Mutating a nanobody against a Vibrio ferredoxin-type protein

The target is a 2Fe-2S ferredoxin-type domain-containing protein from Vibrio.

Target sequence: MTVELVVNNKTNMVTKGESISDKAHSIEGAEFSCLKGKCGRCLVEVINGELGHLSNSELEFLKLMGLATDGKYRLLCQGIAKSNAVVRKF

Starting nanobody, numbered sequentially along the chain: QVQLVESGGGLVQPGGRLRLSCAASGFVSSILLIQWYRQSPGTERELVAAIYLIVDKTDYGDSVKGRFTISRDNAKTTVYLEMNSLKPEDTATYYCSAMDRRRFYWGRGTQVTVSS

The predicted pose of the binder on its target:
């Protein structure tokens, strides 16, 4: 089963439950580098939907940036494709 | 908007030292994070060092920890990367990046070549 991940109006189809980092090379609209939740290149604002639990490295990054840790901002590489989501590149 | 210009790259022997500068201009007061990245041909950009301006904290990539130091002047207009004990694997184009609440900004890069 697939879900839609929309990044800056570019639709990507991913398998439900799949780690987004596993598909990073094919996700259009996003940039990735470390894939470990440390560098911030994949930082997005969540417009609709959710991307699962925030990882410990992701939480640390968001705190260091002074950004909300309630799921409003995510490091996309740390996300899980649970349902349709719409995000905007930071 | 913010513009970033890197300088200070060059050719250096193994074990050598270089200091890179990143000059920022424009609306620099809104910047939250400044980073140095590097990229070798055929690879993706690698995070080298970061300075988080809200909490005044630094962080480094594992491969450069203990050898490189990121710093800034008090006016926040120039960020430095001091590189010590340089190795051939440090050869790359080095990019300065800045992030405010809306976007990342990128410099054009400066080349560092470590060769005997």
């Amino acid at each position: 089963m697939t879900v839609e991940l929309v990044v800056n109006n570019k639709t990507n189809m991913v398998t439900k439950g799949e780690s987004i980092s596993d598909k990073a090379h094919s996700i259009e609209g996003a940039e990735f580098s470390c894939l470990k939740g440390k560098c911030g290149r994949c930082l997005v604002e969540v417009i609709n939907g959710e991307l699962g639990h925030l990882s410990n490295s992701e939480l640390e990054f968001l705190k260091l940036m002074g950004l909300a840790t309630d799921g409003k901002y995510r490091l996309l590489c740390q996300g899980i494709a649970k349902s349709n989501a719409v995000v905007r590149k930071f | 908007q913010v513009q970033l210009v890197e300088s200070g790259g060059g050719l250096v022997q193994p074990g050598g030292r270089l200091r890179l500068s990143c000059a920022a201009s424009g609306f620099v007061s809104s910047i939250l994070l400044i980073q140095w990245y590097r990229q070798s041909p055929g690879t993706e950009r690698e995070l080298v060092a970061a300075i988080y301006l809200i909490v005044d904290k630094t962080d480094y990539g594992d491969s450069v920890k203990g050898r490189f130091t990121i710093s800034r002047d008090n006016a926040k207009t120039t960020v430095y990367l001091e590189m010590n004990s340089l190795k051939p694997e440090d050869t790359a184009t080095y990019y300065c990046s800045a992030m405010d609440r809306r976007r990342f900004y990128w410099g054009r890069g400066t080349q560092v070549t470590v060769s005997s």

All structures and changes in binding described here are a computer model's predictions, not experimental observations.

We begin with Y52F in the binder's CDR2. Y52 rests against F61, L64 and M65, on a target helix. The mutation is expected to leave affinity about the same, so the starting design remains the best so far. F52 keeps these contacts, and binder K57 now reaches target L64. In this setting the ring appears sufficient without its hydroxyl.

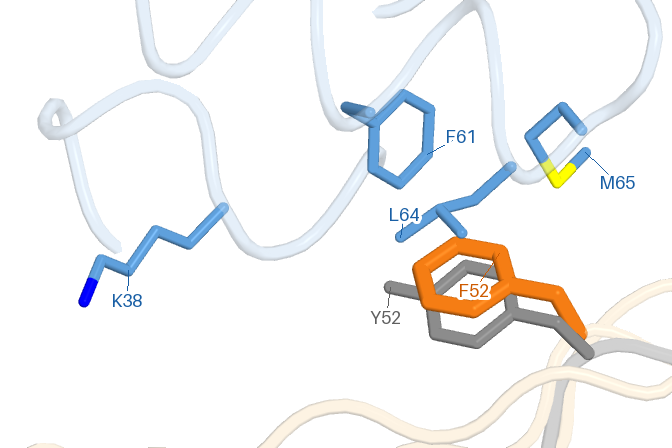
Y52F beside target K38, F61, L64 and M65, with the old side chain gray, the new one orange and target residues blue. These views use one predicted model apiece and draw its polar contacts as dashes; the text goes by what most predictions agree on, which may be fewer bonds.

Y52M replaces that ring, which lies on target F61, L64 and M65, with a flexible thioether chain. This is expected to reduce affinity. The model cannot place the mutant with confidence, but a plausible explanation is that methionine, although hydrophobic, lacks the broad, rigid face of tyrosine.

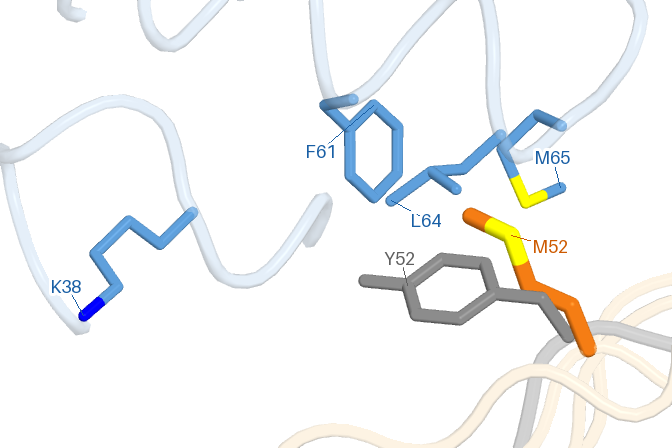
Y52M laid onto the earlier design's pose, near target F61, L64 and M65.

Y52N+D100N puts an amide at the same helix contact and removes the charge of binder D100, a CDR3 residue that only grazes target F90. Reduced affinity is expected, and no reliable pose emerges. A small polar side chain seems a poor partner for the hydrophobic helix, though the two mutations cannot be judged separately.

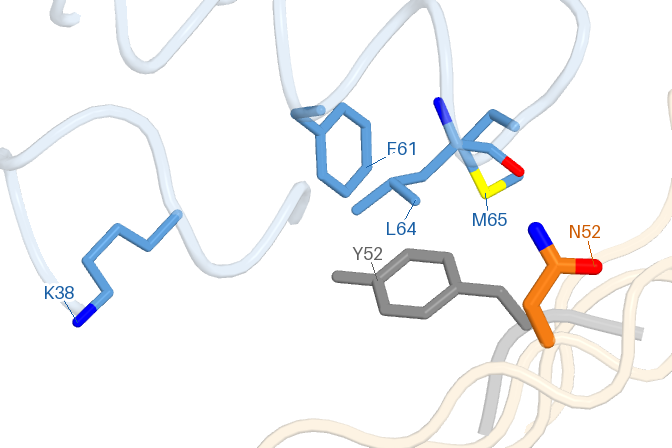
Y52N laid onto the earlier design's pose, near target F61, L64 and M65.

L33W+Y52V changes two binder residues that both touch target F61 and M65, enlarging the one in CDR1 and shrinking the one in CDR2. The pair is expected to reduce affinity greatly, and the binding geometry becomes uncertain. Tryptophan may crowd the interface, valine may leave a gap, or both.

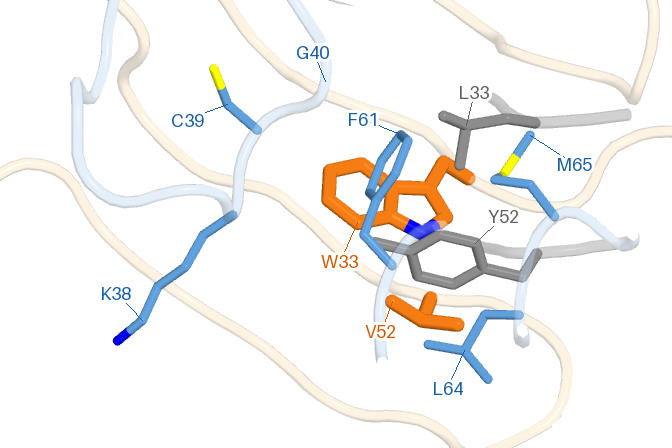
L33W+Y52V with target C39, G40, F61, L64 and M65.

Y52R brings a positive charge to where tyrosine covers target F61, L64 and M65. Here the model expects a large reduction in affinity and finds no dependable pose. Burying a guanidinium group against nonpolar side chains would be costly, since it must give up water.

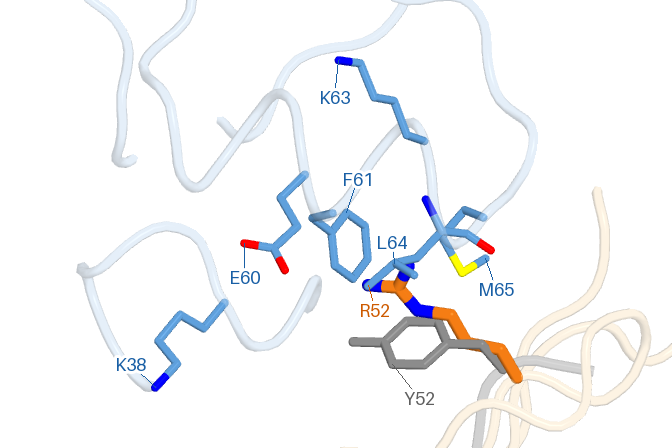
Y52R laid onto the earlier design's pose, near target E60, F61, L64 and M65.

L33A trims the binder leucine that meets target F61 and M65 to a methyl group. Affinity is expected to fall, and the starting design is still the best so far. The mutant's placement is unclear, but alanine is probably too short to fill the space that leucine occupies.

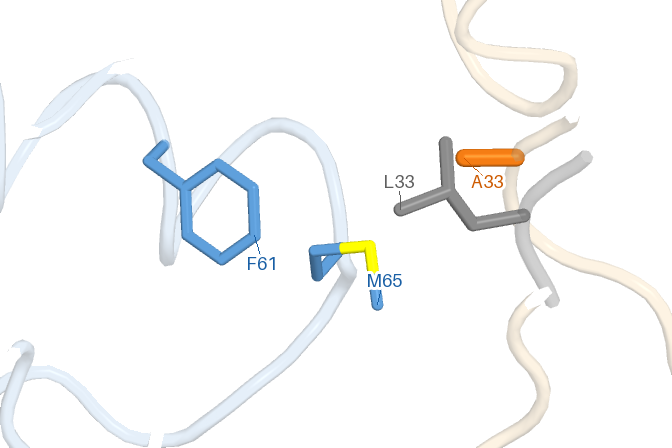
L33A beside target F61 and M65.

R102M removes a charge from CDR3, where binder R102 just brushes target F90. No appreciable change in affinity is expected, and the mutation is not kept. Methionine touches F90 just as lightly, which suggests that this position lies at the edge of the interface.

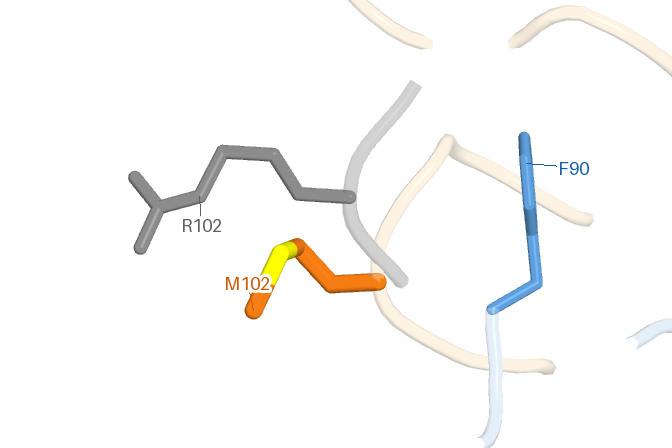
R102M beside target F90.

V55T swaps a methyl group for a hydroxyl in CDR2, where binder V55 leans on target L64. It is expected to enhance affinity, and this mutant becomes the best design so far. T55 still lies against L64 and adds a hydrogen bond to its backbone. Elsewhere, binder L32 and R101 meet target F90, and binder K57 meets L64. Threonine is shaped much like valine, so it probably gains the polar bond without sacrificing fit.

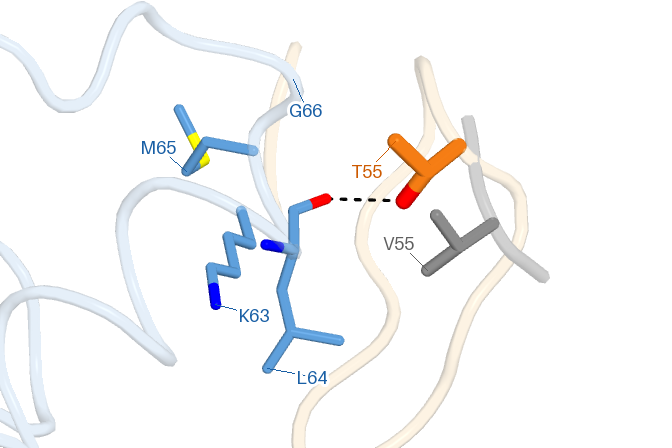
V55T with target K63, L64, M65 and G66.

On the V55T design, L33F+D59V enlarges the leucine facing target F61 and M65 and removes a CDR2 aspartate that sits near the like charge of target E60. A sharp drop in affinity is expected, with no trustworthy pose. Relieving charge repulsion ought to help, so crowding by F33 is a reasonable suspect, especially as the L33W mutant also fared badly. Neither aromatic was tried alone, however.

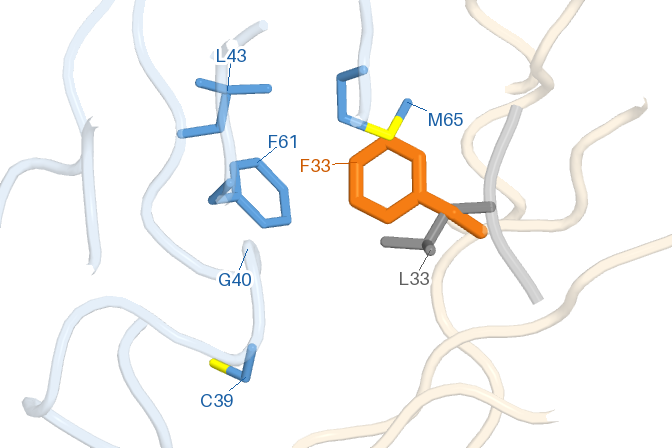
L33F with target C39, G40, L43, F61 and M65.

M99F puts a ring in place of the CDR3 methionine that contacts target M65 and F90. The mutation is expected to reduce affinity. The model does not settle on a pose, so the cause is unclear. A rigid ring may adapt less readily than methionine in this version of the binder.

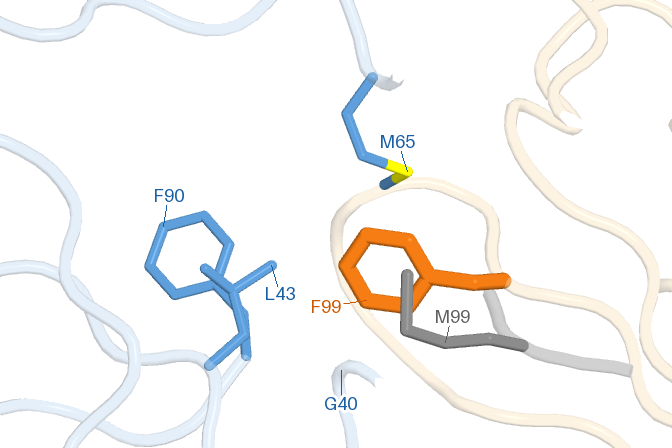
M99F with target G40, L43, M65 and F90.

T55W replaces the threonine that touches target L64 and bonds to its backbone. Lower affinity is expected. W55 still contacts L64, but the hydrogen bond is gone, and the larger hydrophobic surface apparently does not make up for it.

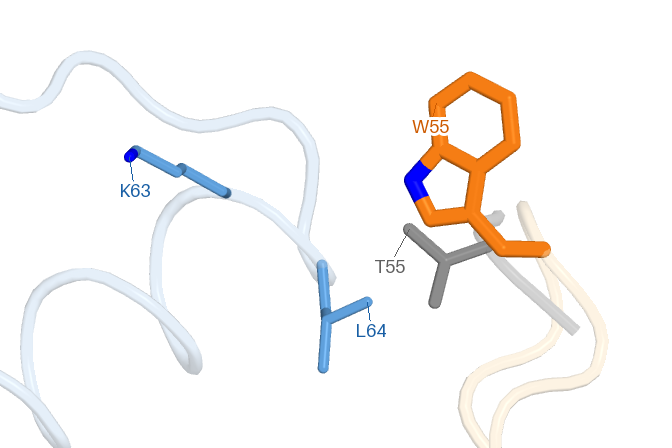
T55W near target K63 and L64, with the old binder laid onto the new pose.

M99H places a polar ring where binder M99 meets target M65 and F90. This is expected to reduce affinity, leaving V55T the best design so far. H99 retains only M65, binder T55 lets go of target L64, and binder L32 leaves F90. New interactions do form: a salt bridge from binder K57 to target E60, a hydrogen bond from binder R101 to the backbone of target G66, and contact between binder R102 and F90. The interface seems to shift, gaining less than it loses.

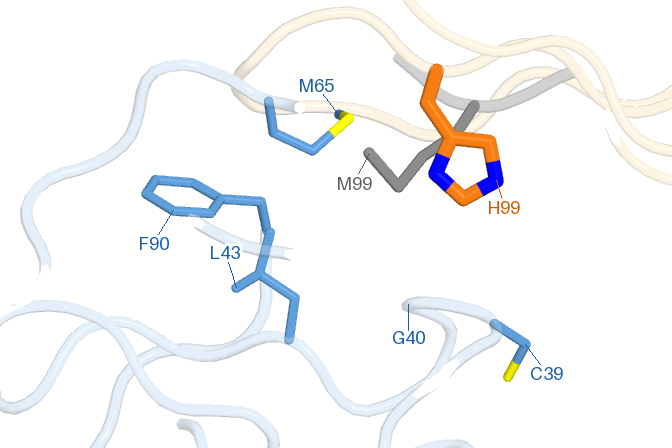
M99H with target G40, L43, M65 and F90.

F104W enlarges the CDR3 ring that lies over G40 and R41 in a target loop. Enhanced affinity is expected, making V55T+F104W the best design so far. W104 has the same partners as F104. Its broader indole probably covers more of the exposed glycine backbone and offers a better face to the arginine.

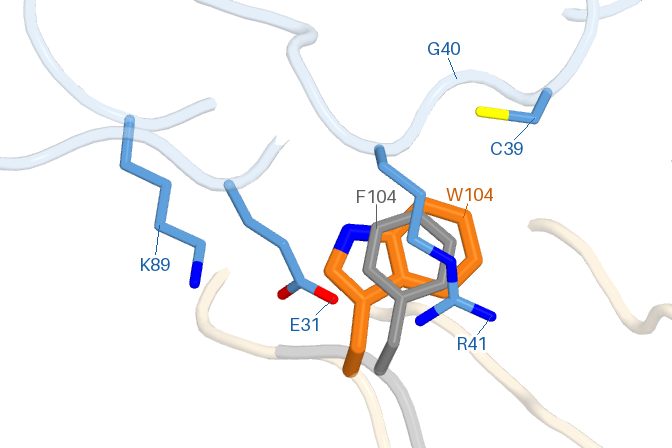
F104W with target E31, C39, G40, R41 and K89.

W104R exchanges that tryptophan, on target G40 and R41, for arginine. The model expects affinity to fall steeply and cannot position the binder reliably. Losing the aromatic face and putting a positive charge next to R41 are both likely costs.

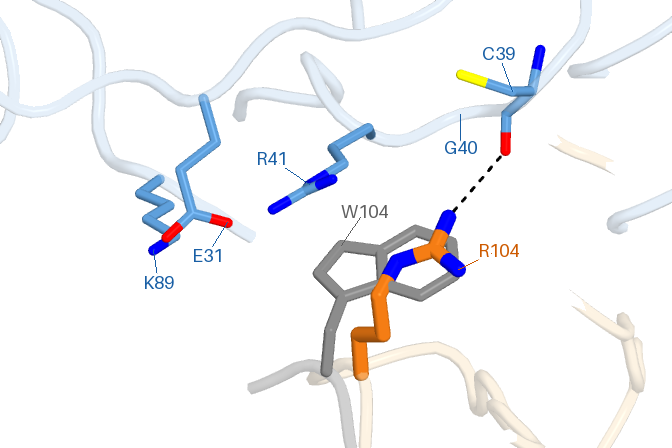
W104R with target E31, C39, G40, R41 and K89.

Y52F returns, now on the V55T+F104W design, where the tyrosine still contacts target F61, L64 and M65. It is expected to reduce affinity greatly. F52 holds its own contacts, yet binder T55 loses its hydrogen bond to target L64, and binder L32 and R101 come away from target F90. These interactions all appeared with V55T, so the hydroxyl may help sustain that arrangement, though the contacts do not show how. A mutation that is neutral in one background can be costly in another.

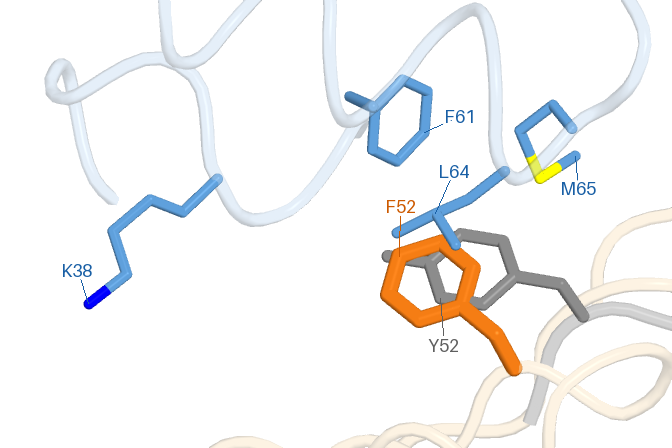
Y52F with target K38, F61, L64 and M65.

M99F is also tried on V55T+F104W, in which binder M99 touches target L43, M65 and F90. Affinity is expected to stay about level, and methionine is retained. F99 keeps these partners, while binder L32 loses F90 and binder T55 loses both its bond and its contact with target L64. The ring evidently can fit here, but the contacts do not explain why those losses cost so little.

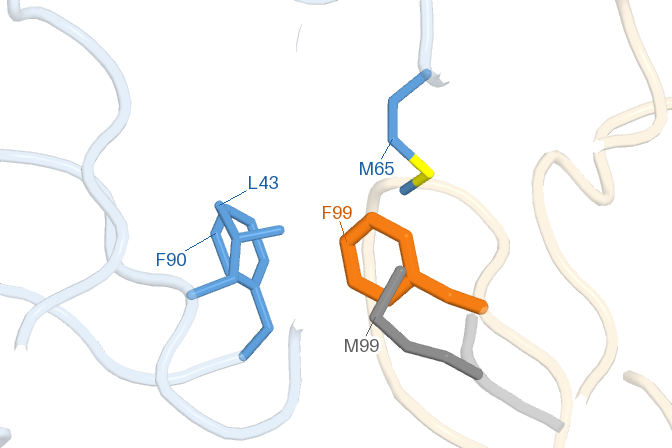
M99F with target L43, M65 and F90.

Y52L offers a branched aliphatic side chain in place of the ring on target F61, L64 and M65. A large loss of affinity is expected, and the pose is left unresolved. As with methionine, hydrophobicity alone does not seem to substitute for tyrosine's shape and hydroxyl.

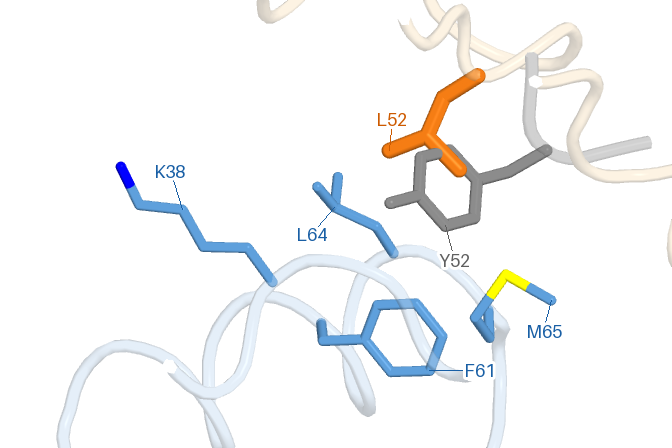
Y52L with target K38, F61, L64 and M65.

D59S+R102A replaces two charged binder residues with small neutral ones. D59 only skims target K38 and L64, and R102 has no lasting contact in this design. Together the mutations are expected to enhance affinity, and both are kept. S59 lightly touches L64 and A102 remains clear of the target, so direct contacts do not account for the gain. Removing an acid that earlier lay near target E60 may help, but neither mutation can be credited alone.

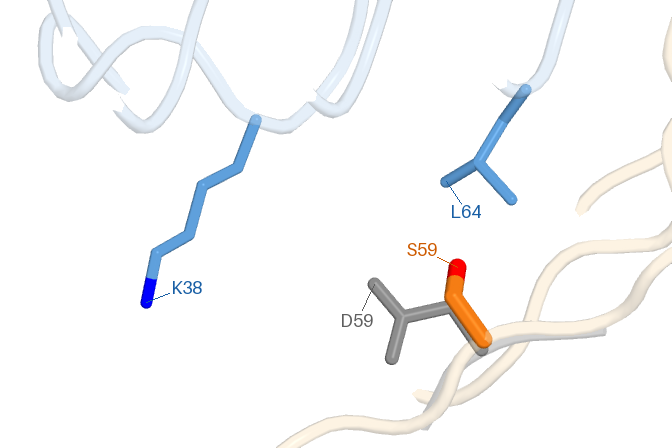
D59S beside target K38 and L64.

The best design overall is V55T+D59S+R102A+F104W. It is expected to have much higher affinity than the starting nanobody, although confidence in its modelled interface is only moderate.

Final sequence: QVQLVESGGGLVQPGGRLRLSCAASGFVSSILLIQWYRQSPGTERELVAAIYLITDKTSYGDSVKGRFTISRDNAKTTVYLEMNSLKPEDTATYYCSAMDRARWYWGRGTQVTVSS

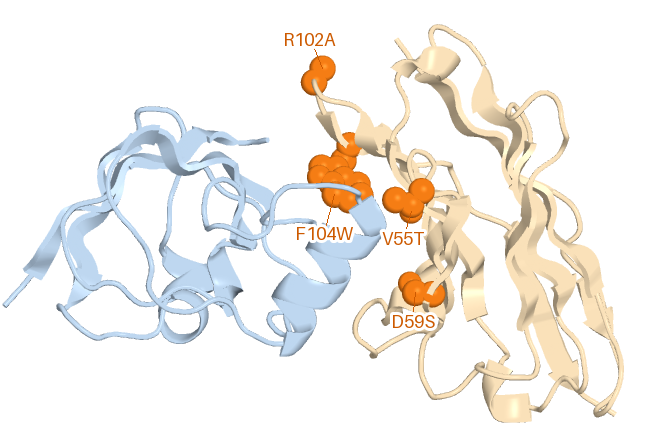
The final complex, with the target pale blue, the binder pale orange and side chains that differ from the start as orange spheres.

The predictions favor a binder that covers the target's hydrophobic F61, L64 and M65 with closely fitted side chains. That means tyrosine at binder position 52 and leucine at 33, with a small threonine at 55 that can both touch L64 and bond to its backbone. Nearby, target M65 and F90 suit a hydrophobic residue at binder position 99, where methionine is the most dependable of those tried. Binder L32 and R101 also rest on F90, with R101 bonding to its backbone.

On the target's C39 to R41 loop, the predictions favor a broad aromatic, tryptophan, at binder position 104. Binder Q35, Y37 and S97 hydrogen-bond to R41, W106 lies against it, and Q35 and L47 engage C39, though none of these was varied. At the edge, small neutral residues at binder positions 59 and 102 are favored as a pair.

The predictions argue against replacing Y52, even with phenylalanine in the improved design, and against alanine at 33, tryptophan at 55, histidine at 99 and arginine at 104. Large aromatics at 33 are also suspect, although they were seen only alongside other mutations.